Interviewer: What surface of the target does this binder cover?

Designer: Mainly the β-sheet face and a neighbouring loop of small ribosomal subunit protein bS6, from a Zixibacteria bacterium. All structures and binding effects here come from computation, not measurement.

Interviewer: The target sequence is: MKKYETTFVLDSVLDNDSIEKEIKKVSDVITNSGGNIIKSEKWGIKRFAYPIAGKQQGFYTYIVFEGSPKTPQELEKIYKLNEACLRFLTVIHSGEEISAVTEKKPEVTTGAK

The starting binder, a 122-residue nanobody, is: QVQLVESGGGLVQAGASLRLSCAASGSWSWYHVKEMGWYRQAPGKQRELVAAINGGDGSTNYADSVKGRFTISRDRAKNMVYLQMNSLKPEDTAVYYCNFELFVLGATFESWGQGTQVTVSS

Predicted structure:
């Protein structure tokens, strides 16, 4: 089990109920894979520094979880198939192996549409 | 989101030292940090950069007025950023603010602390 962070950006035209459904889909992939959600936070709508898929903003969600190394791959599959998902990134959550002297870049699953 | 709290300010005599601390909490990640640093604002003046650390390579940048006297550092394990201020002058009197700038999947997330007062008497 490793600790991961996954951040994903949904189209802001989605209403609150739809946003909650999409967040639940992500959470279910984590728990159905035997993972445990440590933190789940809606960061809300943020303006992009440049247009992404013709959009000027998106709805940001941040989740910290423990899971198997396969879970980031499963998340990538659902993110890529989701037309409402504009951007996503899954990385290993920072731990003691990222020291104040030498920083290790965590392994990540990344995508942009 | 990142939440920042400064501490360590106070009233000191010229020539003294102070160490400011910035505690970062909340939901955030070092992976996304573009820059972190200290700014200050004296009465009637614009807020100015004092010192910054690049989130990627860890390089530092200092205002000319503080070079050789101030040192910025961070403790990634404790989520702390520090400003060691030596040889303080009355001109260093200001409210000091901690700032984190994150870049996350195309958007900038900027956070500021509420500030801590540093007063240097002659």
């Amino acid at each position: 089990m490793k600790k991961y962070e996954t951040t994903f950006v949904l189209d802001s035209v989605l209403d609150n109920d739809s946003i909650e459904k999409e967040i639940k889909k992500v959470s279910d992939v984590i728990t159905n894979s035997g993972g445990n959600i440590i933190k789940s936070e809606k960061w809300g709508i943020k303006r992009f520094a440049y247009p992404i898929a013709g959009k000027q903003q998106g709805f940001y969600t941040y989740i910290v979880f423990e899971g198997s190394p396969k879970t980031p791959q499963e998340l990538e599959k659902i993110y890529k198939l989701n037309e409402a998902c504009l951007r996503f990134l899954t990385v290993i959550h920072s731990g003691e192996e990222i020291s104040a002297v030498t920083e290790k870049k965590p392994e990540v699953t990344t995508g942009a549409k | 989101q990142v939440q920042l709290v400064e501490s360590g300010g106070g009233l000191v005599q010229a020539g003294a030292s102070l160490r400011l601390s910035c505690a970062a909490s909340g939901s955030w990640s070092w992976y996304h940090v573009k820059e972190m640093g200290w700014y200050r604002q004296a009465p009637g003046k614009q807020r100015e950069l004092v010192a910054a650390i690049n989130g990627g390579d860890g390089s530092t940048n200092y205002a000319d007025s503080v070079k050789g006297r101030f040192t910025i550092s961070r403790d990634r394990a404790k989520n702390m950023v520090y400003l060691q201020m030596n040889s303080l002058k009355p001109e260093d009197t200001a409210v000091y603010y901690c700032n984190f700038e994150l870049f996350v999947l195309g958007a900038t997330f900027e956070s500021w602390g509420q500030g801590t007062q540093v007063t240097v008497s002659s």

Numbering each chain sequentially, how do they meet?

Designer: The binder's Q1 and CDR1 lie along the target's E5, E41, W43 and Y62, while CDR3 surrounds the target's Y60.

Interviewer: The first step pairs G55→E in CDR2 with L105→Y in CDR3. Is that an improvement?

Designer: No, a large predicted step backward, with no reliable docking. G55 has no lasting contact, but L105 nestles among the target's T7, V9, R87, F88 and L89. Tyrosine may be too bulky there.

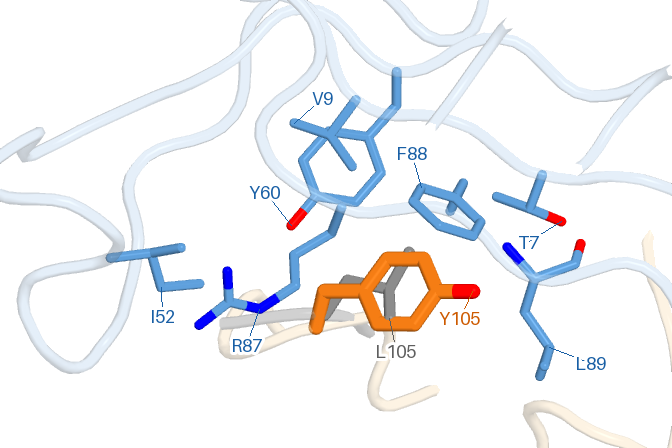
L105→Y near the target's T7, V9 and L89, with the old side chain gray, the new one orange and target residues blue. Only one of the repeated predictions is pictured each time, with dashes for its possible hydrogen bonds; a bond that most other predictions lack is treated as absent in the text.

Interviewer: Does S27→R with W30→Y, both in CDR1, bind more or less avidly?

Designer: Far less avidly, by prediction. Arginine touches the target's Y62 but loses serine's hydrogen bond to E41. Y30 meets the target's V91, whereas tryptophan only grazed S94. The binder shifts, and neighbouring CDR1 hydrogen bonds break.

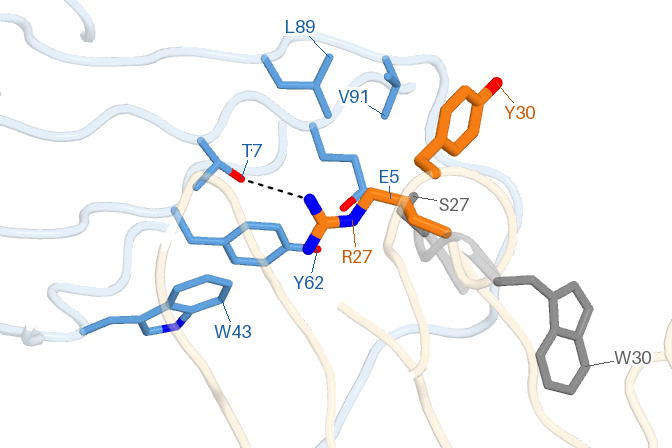
S27→R and W30→Y near the target's Y62 and V91, with the old binder overlaid on the new pose.

Interviewer: What do Y31→L and L105→N do to binding?

Designer: They weaken predicted binding sharply, leaving no dependable pose. Y31, in CDR1, rests against the target's L89 and V91. Polar asparagine probably suits leucine's largely oily pocket poorly, though either substitution could be responsible.

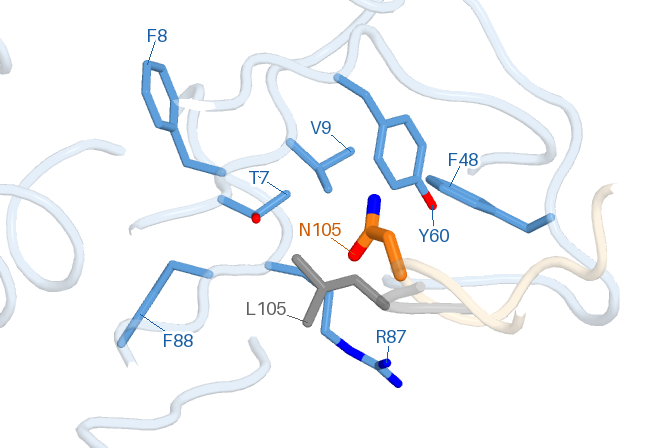
L105→N near the target's T7, V9 and F88, overlaid on the earlier pose.

Interviewer: What follows from Y31→F with G106→S?

Designer: Decline, as modelled. Phenylalanine keeps tyrosine's contacts. Serine keeps glycine's backbone hydrogen bond to the target's A49 and also touches I52. The binder's W28 loses its backbone bond to the target's Y62, but the cause of the decline is unclear.

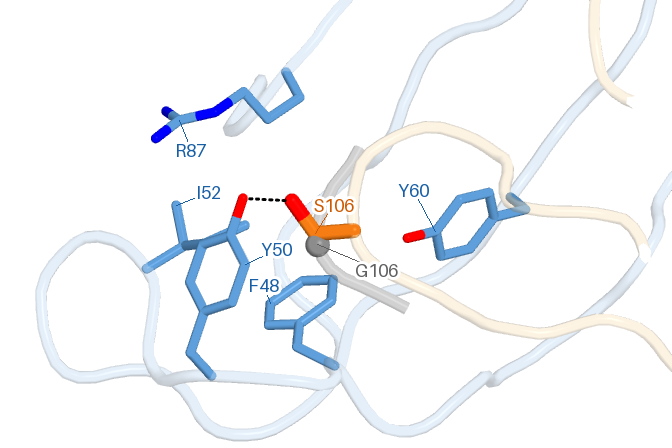
G106→S near the target's F48, Y50 and I52.

Interviewer: With G26→Q and W28→Y, does the binder hold on differently?

Designer: Yes, it is predicted to lose hold. Position 26 trades a faint touch on the target's K39 for one on E41. Y28 only skims the target's Y62 and H93, and losing W28's backbone bond may be the cost.

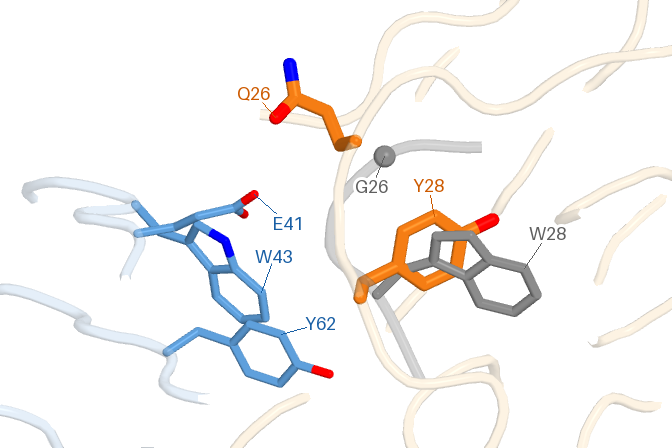
G26→Q and W28→Y near the target's E41, W43 and Y62.

Interviewer: Is S27→K with F109→W a stronger binder or a weaker one?

Designer: A stronger one, in the predictions, and it becomes the working design. Lysine gives up serine's bond to the target's E41, but lies against E41 and W43 and bonds to K42's backbone. In CDR3, W109 retains only the target's K46, losing W43 and Y60. The binder's S29 and H32 gain hydrogen bonds to Y62 and T7 respectively, so the benefit may be indirect.

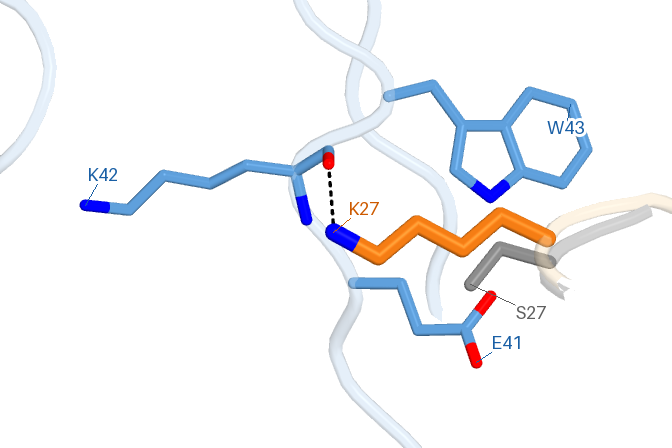
S27→K near the target's E41, K42 and W43, with the old binder overlaid on the new pose.

Interviewer: Do K34→R and E110→D improve on the working design?

Designer: Yes, a predicted improvement, and both carry forward. Each preserves its charge. Position 34 has no lasting contact either way, and D110 merely picks up a brush with the target's K113. The binder's A107 now meets the target's F48, but the contacts explain little.

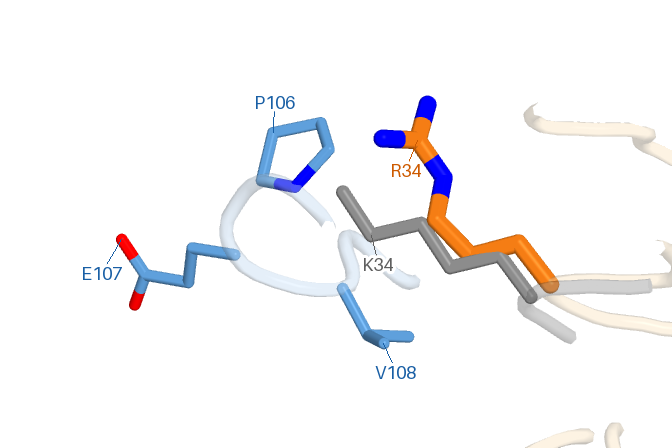
K34→R near the target's P106, E107 and V108.

Interviewer: Does Y31→I with V33→S bind more or less avidly?

Designer: Much less avidly, as computed. Isoleucine only grazes the target's E5, losing tyrosine's contacts with L89 and V91 and a backbone bond to the target's K105. Serine loses valine's faint touch on K105. The binder moves, and its K27 and S29 lose hydrogen bonds.

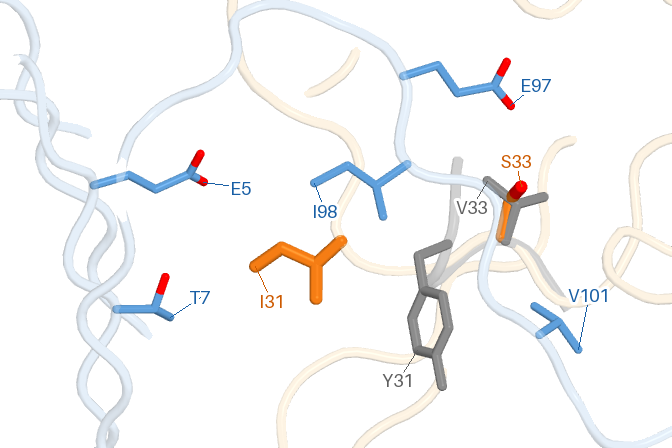
Y31→I and V33→S near the target's E5, I98 and V101, with the old binder overlaid on the new pose.

Interviewer: What do F103→W and G106→P do?

Designer: They greatly weaken predicted binding, and no convincing complex forms. F103 only skims the target's Y50, while G106 bonds backbone to backbone with A49. Proline lacks an amide hydrogen and restricts the backbone, which could disrupt that pairing.

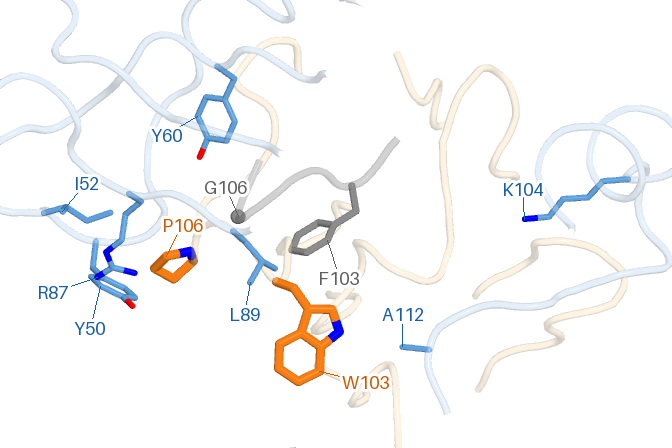
F103→W and G106→P near the target's Y50, I52 and Y60.

Interviewer: A verdict on R34→K with A52→I?

Designer: Decline, and a steep predicted one. Neither position keeps up contact with the target, before or after, yet the binder shifts and its K27 and S29 lose hydrogen bonds. A bulkier residue at 52 might disturb CDR2, but the contacts cannot say.

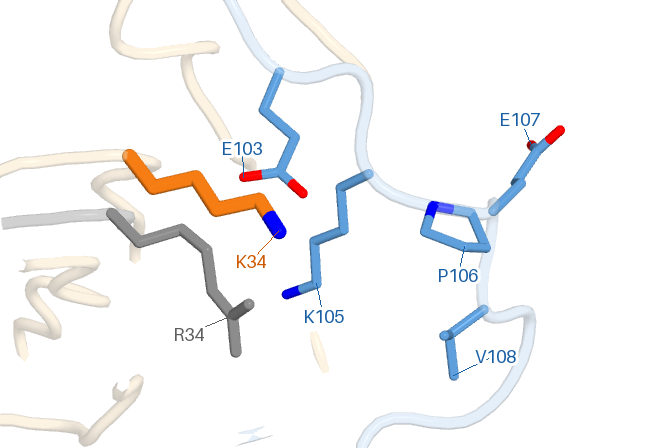
R34→K near the target's K105, P106 and E107.

Interviewer: Do Y31→M and E35→T change the hold?

Designer: Yes, the modelled hold is far weaker, and the pose moves. Methionine reaches the target's E5, V91 and I98 but gives up L89 and the bond to K105. Threonine loses glutamate's slight contact with the target's K113.

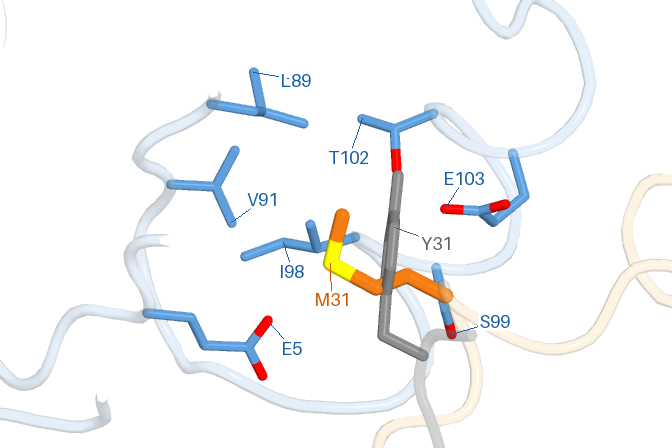
Y31→M near the target's E5, V91 and I98.

Interviewer: Is S29→T with F103→L stronger or weaker?

Designer: Far weaker, by prediction, without a credible pose. S29 hydrogen-bonds to the target's E5 and Y62, and threonine's extra methyl may crowd that spot. Leucine also removes a ring at 103, so the blame is uncertain.

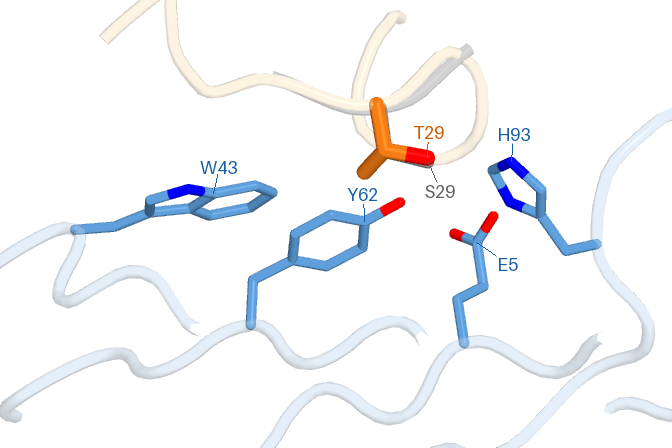
S29→T near the target's E5 and Y62, overlaid on the earlier pose.

Interviewer: Are Y31→N and N54→L an improvement?

Designer: No, a big step backward in the model. Asparagine hydrogen-bonds to the target's E5 but abandons L89 and V91, and the binder shifts. Position 54, in CDR2, makes no lasting contact in either form.

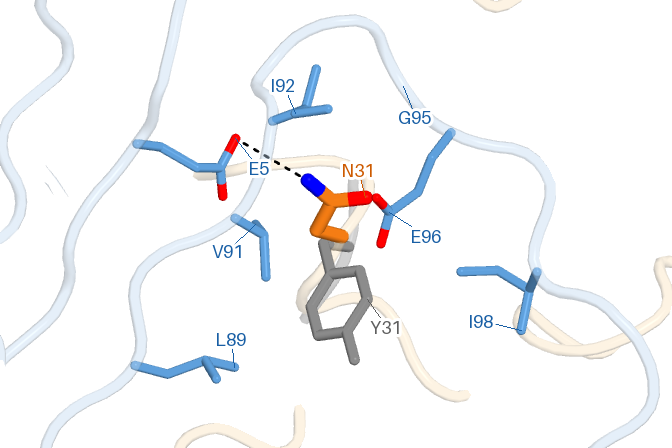
Y31→N near the target's E5, L89 and V91.

Interviewer: Does H32→W with V104→I bind more or less avidly?

Designer: Far less avidly, the prediction says. Isoleucine preserves valine's contacts with the target's W43 and Y60. Tryptophan keeps W43 but loses histidine's bond to T7. It also reaches the target's L89, which the binder's L105 loses, suggesting the larger ring intrudes on leucine's site.

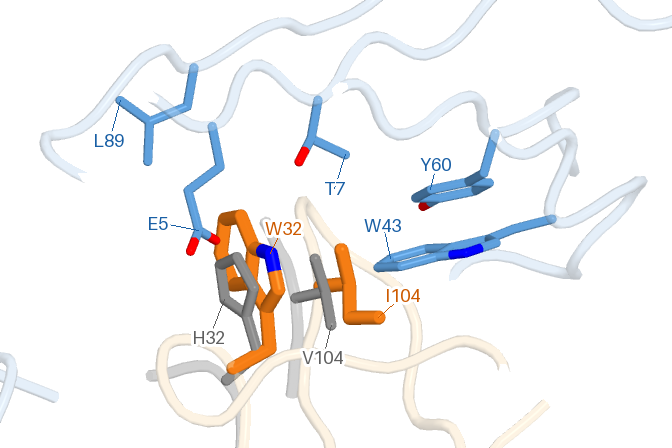
H32→W and V104→I near the target's T7, W43, Y60 and L89, with the old binder overlaid on the new pose.

Interviewer: What do K27→S and Y31→G do?

Designer: They strengthen predicted binding, giving a new working design. Serine trades lysine's contacts with the target's K42 and W43 for Y62 and a bond to E41. Glycine drops all of tyrosine's contacts. The binder resettles: its Q1 bonds to E41 and W43, while S29 and H32 lose their bonds to Y62 and T7. Glycine's flexibility may allow this, though its effect isn't isolated.

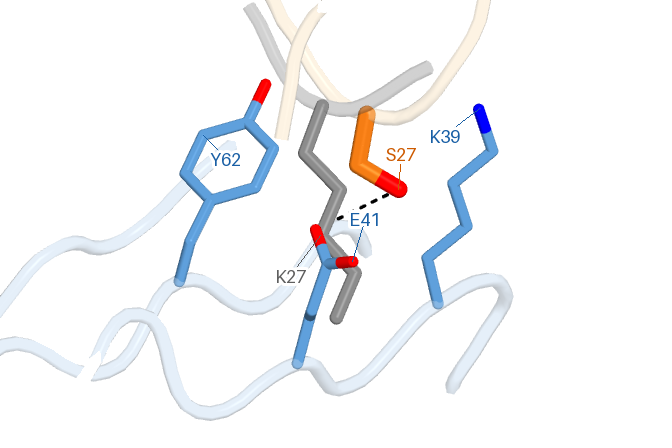
K27→S near the target's K39, E41 and Y62, with the old binder overlaid on the new pose.

Interviewer: And a verdict on G26→Q with W28→M?

Designer: Decline, a large computed one. G26 now makes a backbone bond to the target's K39, which glutamine loses. Methionine, like tryptophan, only brushes Y62. The binder shifts and S27 lets go of the target's E41, despite a new salt bridge from the binder's E101 to the target's K105.

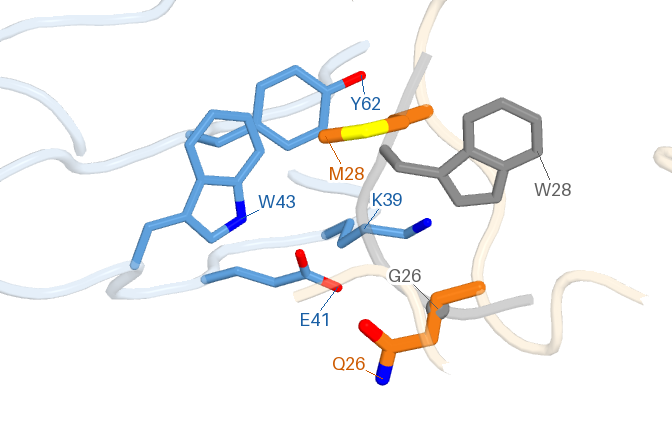
G26→Q and W28→M near the target's K39, E41 and Y62, with the old binder overlaid on the new pose.

Interviewer: Do S27→K and A107→I alter the hold?

Designer: Yes, the predicted hold collapses, with no trustworthy docking. S27 bonds to the target's E41, while A107 tucks between K46, F48 and Y60. Lysine was accommodated earlier, so I suspect isoleucine overfills alanine's space.

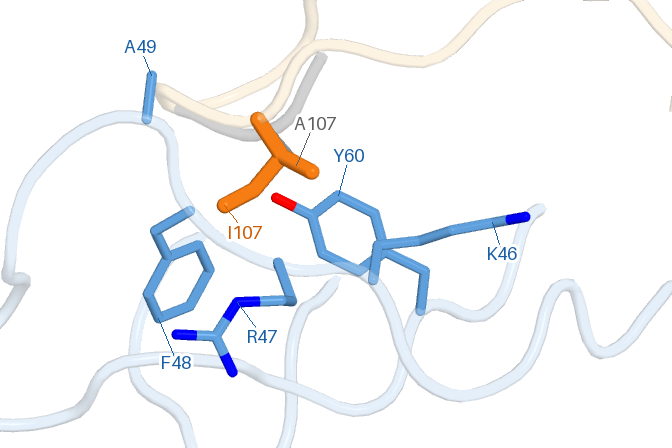
A107→I near the target's K46, F48 and Y60, overlaid on the earlier pose.

Interviewer: Which design is best overall?

Designer: The one carrying Y31→G, K34→R, F109→W and E110→D, with serine restored at 27. It has a confidently modelled interface and is predicted to bind far better than the start.

Its sequence is: QVQLVESGGGLVQAGASLRLSCAASGSWSWGHVREMGWYRQAPGKQRELVAAINGGDGSTNYADSVKGRFTISRDRAKNMVYLQMNSLKPEDTAVYYCNFELFVLGATWDSWGQGTQVTVSS

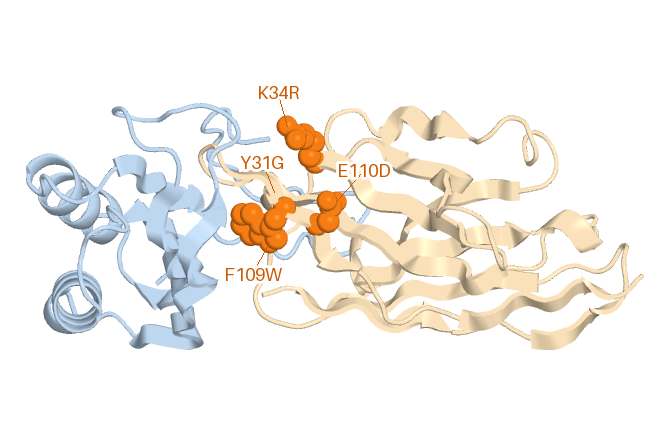
The whole final complex, with the target pale blue, the binder pale orange and side chains that differ from the start as orange spheres.

Interviewer: What does this target want from a binder?

Designer: The predictions favor a compact, hydrophobic CDR3 tip: valine at 104 against the target's W43 and Y60, leucine at 105 in the pocket around V9 and L89, glycine at 106 pairing with A49, and alanine at 107 beside F48. An aromatic at 109 covers the target's W43 and K46.

Alongside, they favor the binder's Q1, G26 and S27 hydrogen-bonding along the target's K39 to W43 strand, H32 against W43 and Y62, and glycine at 31. They disfavor extra bulk at 26, 32 and 104 to 107, a polar residue at 105, and proline at 106. Because substitutions come in pairs, each preference remains an inference.